Changing a Minibinder Against a Bacterial Alcohol Dehydrogenase-Like Domain

The target is a bacterial alcohol dehydrogenase-like C-terminal domain-containing protein.

Target sequence: MGVSLIDAAALPEAYCTVWTNVFERGGLKKGETFLVHGGSSGIGTVAIQLAKLSGAKVFATAGTKEKCDACLSLGADRAINYKNEDFVEVVQAVTHGRGVDLILDRVGAAYLQRNLDTLGC

Starting binder: MKEPILRRLLNDPGRYSLFPREERDGRAYIIVTFFRMGDPRIVEFTFDGRTHELLALREYLEPQ

Structure prediction before any mutation:
Amino acid sequence: MGVSLIDAAALPEAYCTVWTNVFERGGLKKGETFLVHGGSSGIGTVAIQLAKLSGAKVFATAGTKEKCDACLSLGADRAINYKNEDFVEVVQAVTHGRGVDLILDRVGAAYLQRNLDTLGC
Amino acid sequence: MKEPILRRLLNDPGRYSLFPREERDGRAYIIVTFFRMGDPRIVEFTFDGRTHELLALREYLEPQ
């Protein structure tokens, strides 16, 4: 897959954005569990790769099988197709009720309460 | 939930939100931060970790 001049200019910003928010502010640590919604997006793909490199377990959501496969190829431990599966139920089952430690979201209002429910507290 | 700023941010295209787990003095909180790529403005909403009641709001600039 080729990278355009416009895409190349956006890559450092995406990496900085993920680093600042997921790692510095969010405090994601080795061994913790991370959920990213929209895992095949520009920020989502960066988030998966950096979280996996840091030693986290990574869940990603996406809207097609192809996008879910892309998330898995980038290192996600589980890809959830939100058209066929409920990410709250999947996370609860896989984590045995513990939930995840950190969520990165861009969906907004539709996911607010479900994100709150999916966090382990 | 009746917080018009939160509703506006949740519906703002191009905005991301981060949901970390946090405990202070044995009490669980969820501090949701809203941010946009390339924009230093951060808006935080603090929810009670158990009841999900919205407790606080603050806005600040991320250091460059």

All structures and binding effects here are model predictions, and experiments might show otherwise.

Does predicted binding go up, go down or stay flat after changing binder Glu22 to Val? It goes up, so this variant replaces the starting binder as the reference, the best design so far. Neither side chain, in the first strand, steadily touches the target, so the effect is probably indirect. The strand slips by one residue: binder Tyr16 and Leu18 now pair with the backbone of target Asp105 and Ile103, replacing binder Ser17 and Phe19.

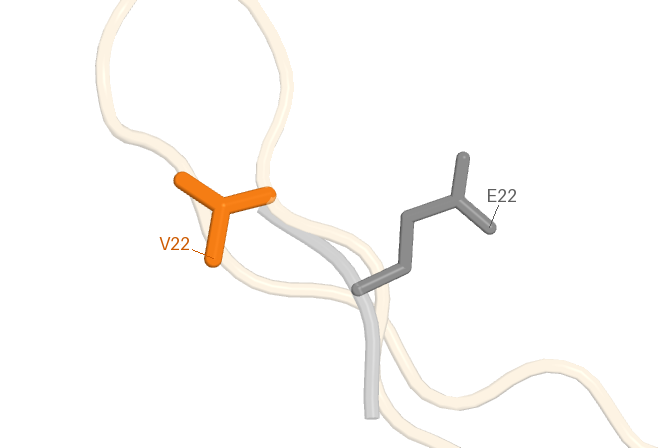
Glu22 to Val, with the old side chain gray and the new one orange; target residues, blue in close-ups, are too distant to appear. Dashes in these pictures mark polar contacts in a single prediction; the text counts only contacts that most of the models share.

With binder Leu10 to Phe and Leu18 to Glu, would the complex be more or less stable? Much less stable, by prediction, and no reliable pose emerges. In the reference, the helix residue Leu10 rests on target Leu112, while Leu18 lies against target Ile103, Asn115, Leu116 and Leu119. A charge would suit that largely hydrophobic patch poorly, though either change could be responsible.

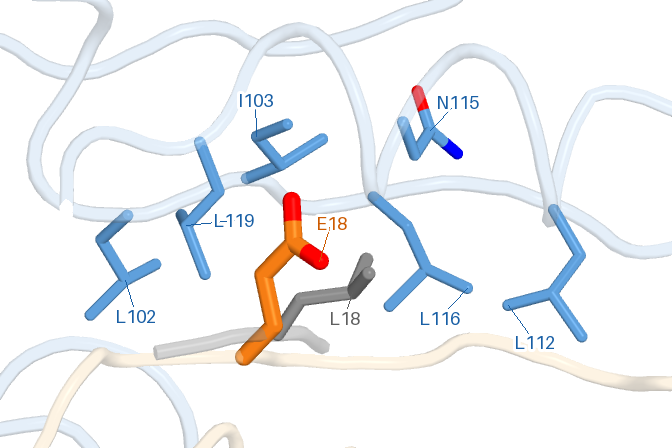
Leu18 to Glu, laid onto the earlier pose near target Ile103, Leu116 and Leu119.

Should we worry about binder Arg15 to Trp with Tyr16 to Ala? Yes, binding is predicted to worsen. The loop residue Arg15 lies against target Ile43 and Arg106, whereas Trp finds no lasting partner. Tyr16 hydrogen-bonds to target Asp105 and Asn115 and contacts Val107 and Leu112; Ala, in a shifted pose, meets only target Arg106. Lost packing at either position may explain the decline.

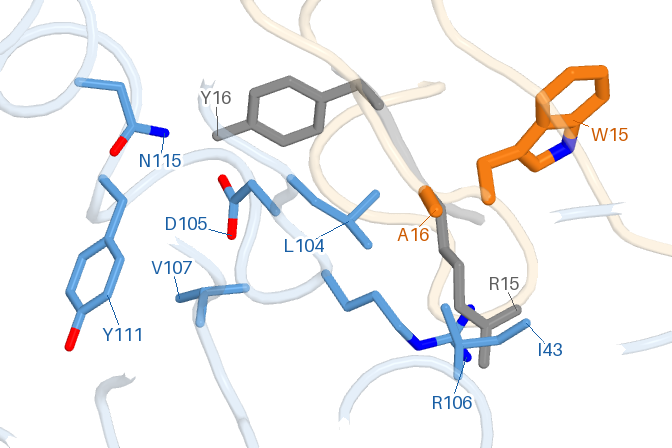
Arg15 to Trp and Tyr16 to Ala, near target Ile43, Asp105 and Arg106.

What do binder Asn11 to Tyr and Met37 to Phe do to affinity? They lower predicted affinity sharply. Tyr11, in the helix, gains contact with target Ala109, where Asn only grazed Val107. The loop residue Met37 fits against target Glu13, Thr17 and Ile43, and Phe keeps the latter two as the pose moves. A rigid ring may fit less well than flexible Met, but these modest differences leave the large drop unexplained.

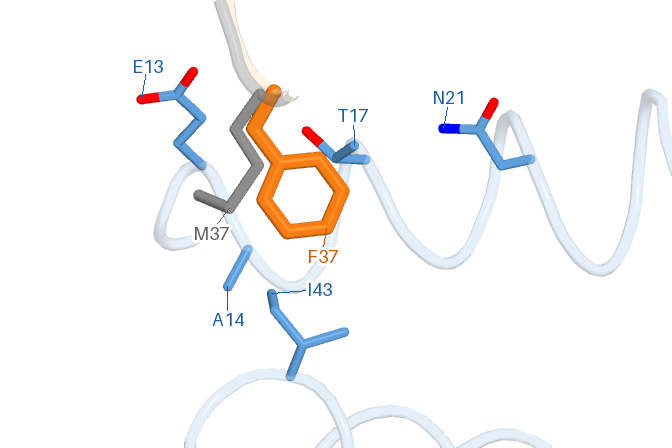
Met37 to Phe, beside target Glu13, Thr17 and Ile43.

Does the binder hold the target better with Leu18 to Phe and His52 to Phe? No, it is predicted to do far worse. Binder residue 18 gives up its backbone bond to target Ile103 and moves to target Asn21, Val22 and Leu104. In a binder loop, His52 hydrogen-bonds to target Gln113 and Asp117, which a Phe ring cannot do; it merely brushes target Leu116 and Leu119. Both changes may contribute.

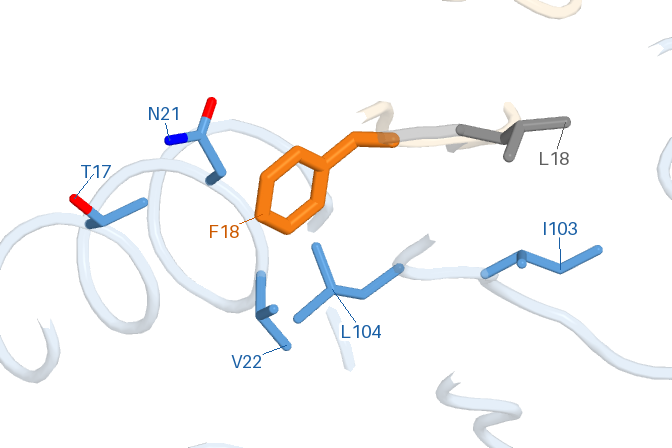
Leu18 to Phe, near target Asn21, Val22 and Leu104, with the old binder laid onto the new pose.

Would the variant with binder Leu18 to Val outcompete the reference? Probably not; the predictions are evenly matched, and the reference stays. Val leaves target Ile103 for Asn21 and Leu102, while binder Ser17 resumes pairing with target Asp105. The strand seems able to trade one alignment for the other at little cost.

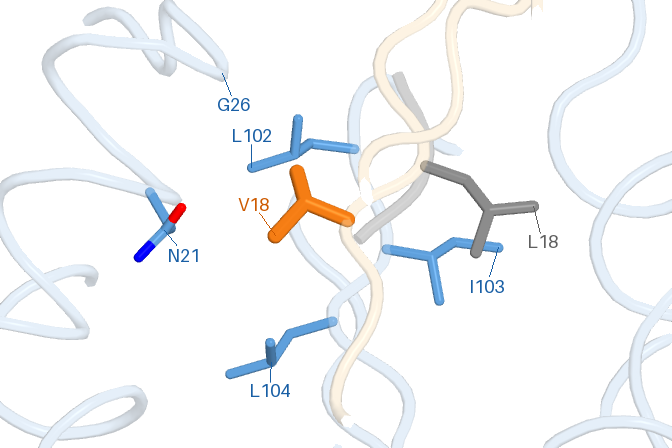
Leu18 to Val, near target Asn21 and Leu102, with the old binder laid onto the new pose.

Is binding up, down or flat after binder Arg21 to Pro? Far down in the prediction, with no dependable pose. Arg21 has no steady target contact in the reference, so the cause is probably structural: proline lacks a backbone NH and could distort the first strand.

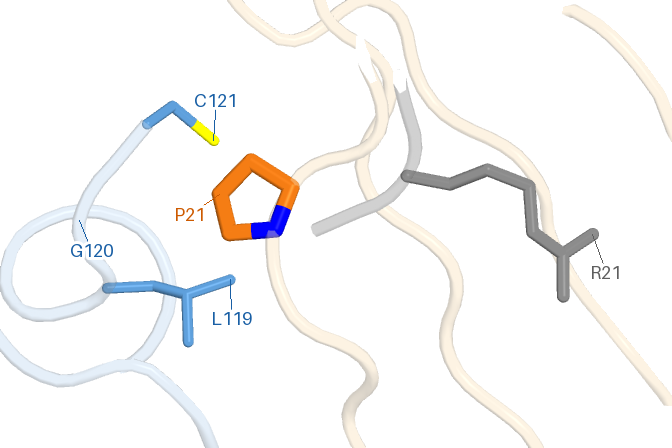
Arg21 to Pro, laid onto the earlier pose near target Leu119, Gly120 and Cys121.

If binder Arg15 to His and Tyr16 to Leu went in, would the complex gain or lose stability? It is predicted to gain, and this becomes the reference. His15 keeps the contacts with target Ile43 and Arg106 without placing a full positive charge beside that arginine, which plausibly helps. Leu16 retains the backbone bond to target Asp105 but sheds the tyrosine's other contacts. Neither change is tested alone.

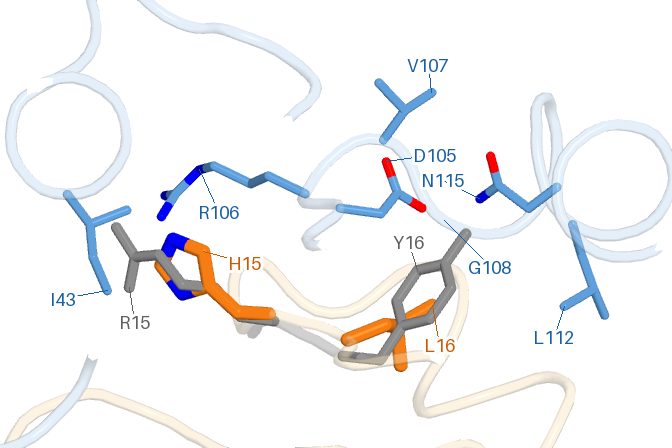
Arg15 to His and Tyr16 to Leu, near target Ile43, Asp105 and Arg106.

Are binder Ser17 to Ala and Met37 to Asn cause for concern? Yes, predicted binding weakens. Ser17 hydrogen-bonds to the backbone of target Asn21; Ala has no hydroxyl, and pairs with target Asp105 as the pose shifts. Met37 rests on target Glu13 and Ala14, where the shorter, polar Asn makes no lasting contact. Either loss could matter.

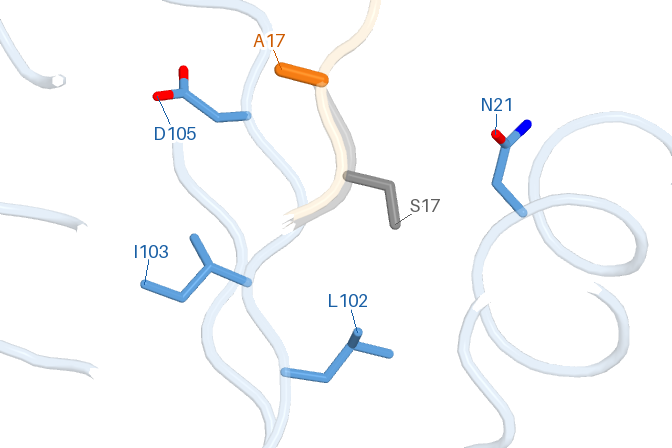
Ser17 to Ala, near target Asn21 and Asp105.

How does binder Leu10 to Glu affect affinity? It lowers predicted affinity. Leu10 nestles against target Gly108, Ala109 and Leu112 and forms a backbone bond with Ala109. Glu loses that bond and only skims the area, suggesting that this nonpolar spot suits a leucine better than a carboxylate.

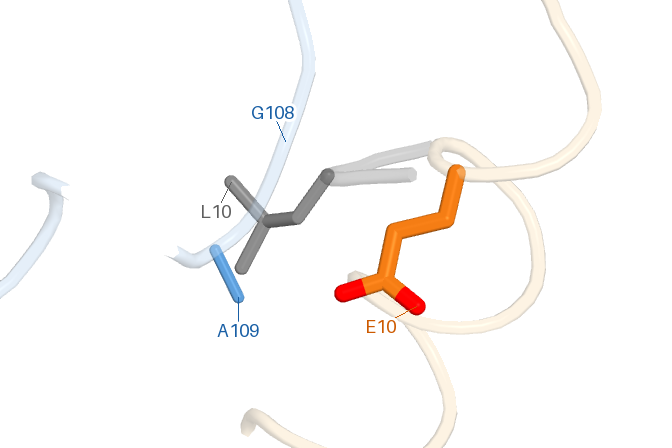
Leu10 to Glu, beside target Gly108 and Ala109, with the old binder laid onto the new pose.

Does the binder do better with Phe19 to Leu and Phe47 to Ile? No, predicted binding is far worse. Binder residue 19 leaves target Arg25, Gly26 and Leu102 for Ile103 and Leu119 as the strand slips. Residue 47, in the binder's third strand, touches target Leu116 either way. Smaller side chains may fill the interface or support the fold less well, but their effects cannot be separated.

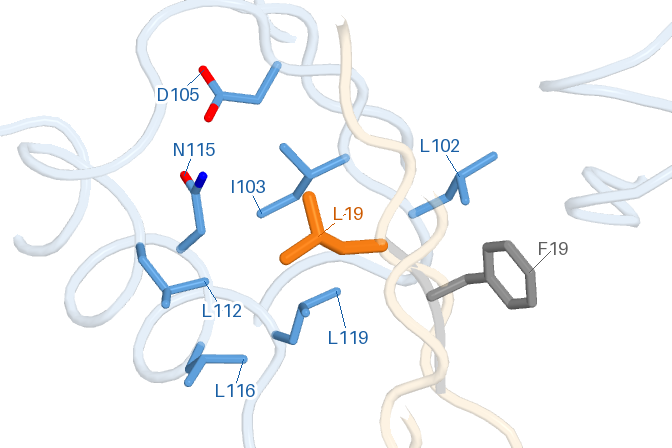
Phe19 to Leu, near target Leu102, Ile103 and Leu119.

Would a binder carrying Leu10 to His and Gly14 to Gln beat the reference? It is predicted to lose by a wide margin. His10 abandons target Gly108, Ala109 and Leu112, and Gln14 loses the glycine's faint contact with target Asp105 and Arg106. Losing the leucine is again a plausible cause, though the binder loop may also need glycine's flexibility.

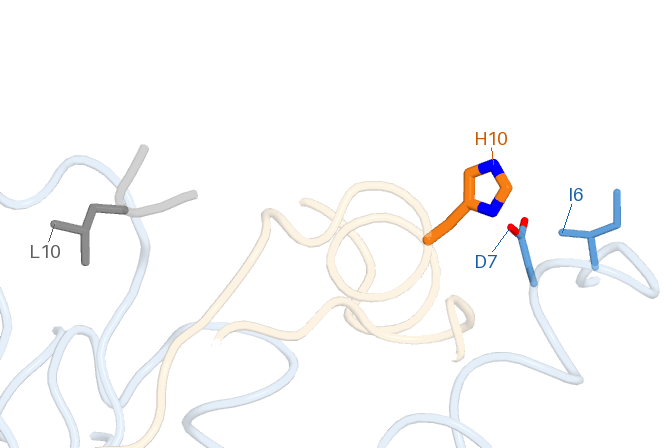
Leu10 to His, near target Ile6 and Asp7, with the old binder laid onto the new pose.

Up, down or flat after binder Phe19 to Tyr? Predicted binding is flat, and the reference stands. The ring keeps its place against target Arg25, Gly26 and Leu102 and adds a hydrogen bond to the Arg25 backbone. Binder Ser17 meanwhile loses its bond to target Asn21, which may cancel the gain.

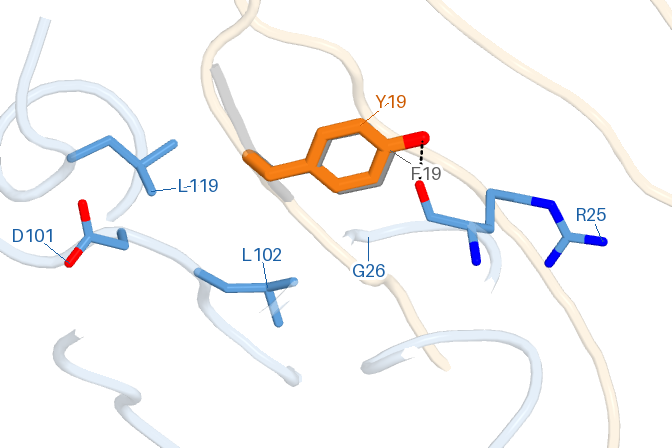
Phe19 to Tyr, beside target Arg25, Gly26 and Leu102.

Would binder Ser17 to Ala alone make the complex more or less stable? Less stable, according to the model. Again the bond to target Asn21 disappears and the strand slips, pulling binder His15 off target Ile43 and Arg106. The hydroxyl appears useful here, and the earlier paired decline need not have come from Met37 to Asn.

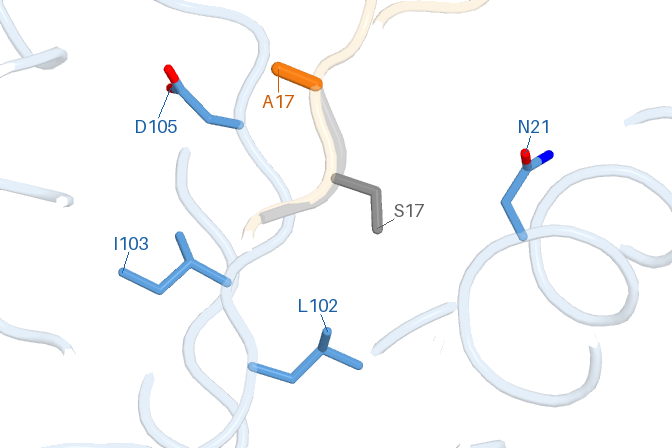
Ser17 to Ala alone, near target Asn21, Ile103 and Asp105.

Should we worry about binder Leu18 to Val with Pro20 to Gly? No, binding is predicted to improve, and this becomes the reference. The strand regains its starting alignment, with binder Ser17 and Phe19 paired to target Asp105 and Ile103. Val18 moves from target Ile103 to Asn21, Leu102 and Leu104, while residue 20 makes only glancing contact before and after. Val18 alone was neutral in an earlier reference, so removing proline may ease the pairing, but Gly20 is never tested alone.

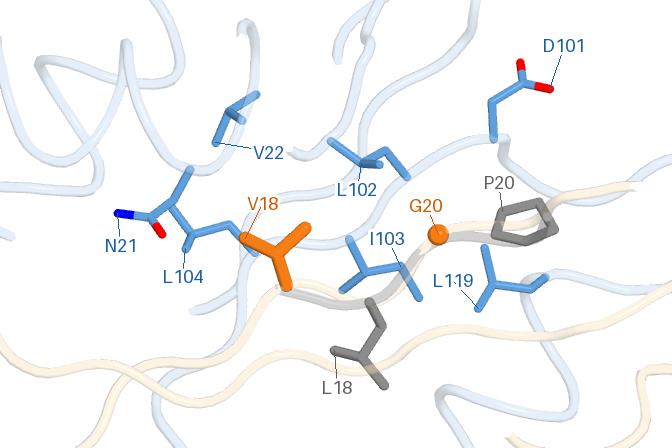
Leu18 to Val and Pro20 to Gly, near target Asn21, Leu102 and Leu104.

What do binder Thr33 to Glu and Ile42 to Glu do to affinity? They reduce it in the prediction. The original residues, in the second and third strands, lie against target Arg25. Both glutamates form salt bridges with it, but binder Glu62 loses its own. Crowding acids around one arginine may cost more than it returns.

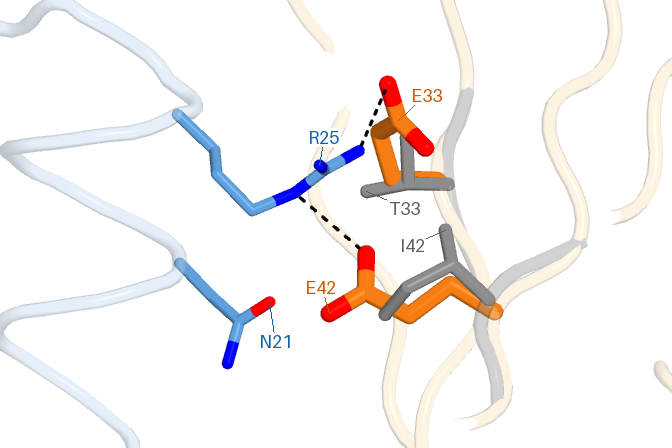
Thr33 to Glu and Ile42 to Glu, near target Asn21 and Arg25.

Does the binder bind better with Met1 to Asp and Val18 to Leu? No, about the same by prediction, so the reference is kept. The binder's first residue has no steady target contact in either form. Leu18 keeps target Leu102 and Leu104 and trades Asn21 for Val22, so this patch seems to accept either aliphatic side chain.

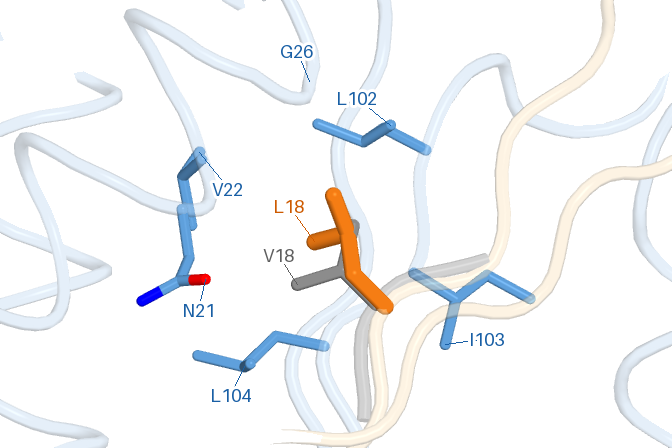
Val18 to Leu, near target Val22, Leu102 and Leu104.

Would the variant with binder Ser17 to Pro and Phe19 to Tyr outcompete the reference? No, it is predicted to lose. Pro17 keeps a backbone bond to target Asp105, and Tyr19 keeps the ring's contacts with target Leu112, Leu116 and Leu119 while adding a hydrogen bond to Asn115. Binder Gly38 loses its bond to target Glu13. Proline may strain the strand, but Tyr19 was neutral only in the other alignment, so the cause remains uncertain.

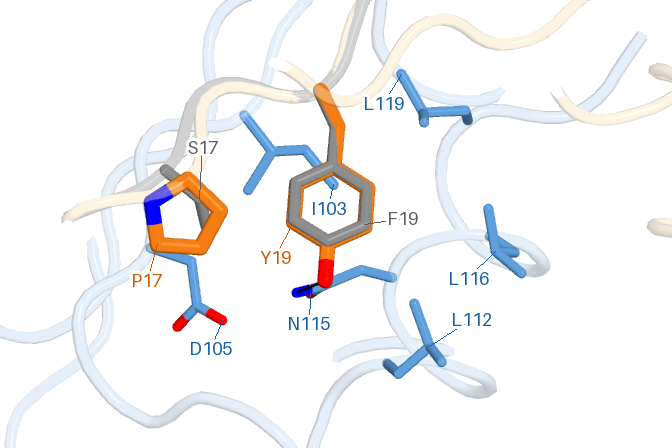
Ser17 to Pro and Phe19 to Tyr, near target Asp105, Asn115 and Leu116.

The best design carries Arg15 to His, Tyr16 to Leu, Leu18 to Val, Pro20 to Gly and Glu22 to Val. It is predicted to bind far better than the starting binder, with a confidently modelled interface.

Final binder: MKEPILRRLLNDPGHLSVFGRVERDGRAYIIVTFFRMGDPRIVEFTFDGRTHELLALREYLEPQ

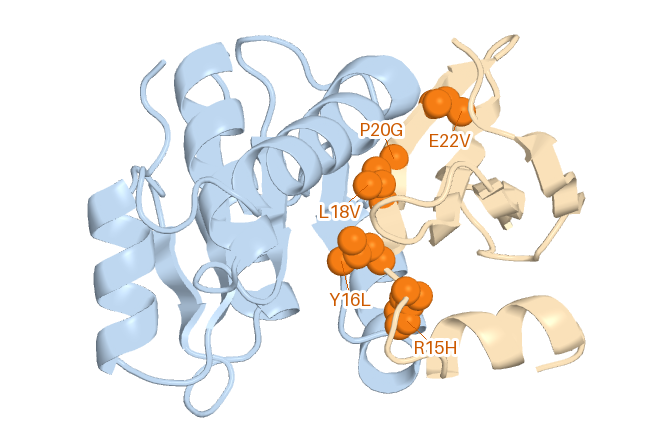
The final complex, with the target pale blue, the binder pale orange and the changed side chains as orange spheres.

The predictions favor a binder strand that pairs with the target's backbone at Ile103 and Asp105, through binder Phe19 and Ser17. One face of that strand offers aliphatic side chains: Leu16 to target Ile43 and Arg106, and Val or Leu at 18 to target Leu102 and Leu104. On the other, the Phe19 ring covers target Leu112, Leu116 and Leu119, helped at Leu116 by binder Ile30 and Phe47.

Around this core, the favored design keeps binder Leu10 on target Gly108, Ala109 and Leu112, and flexible Met37 by target Glu13 and Ala14. Its polar contacts include binder His52 with target Gln113, binder Arg21 with target Asp101, and binder Glu62 with target Arg25. The predictions disfavor a charge at binder position 10, Ala at 17, proline at 21 and extra acids clustered around target Arg25; paired changes also caution against Glu at 18, proline at 17 and shrinking both Phe19 and Phe47.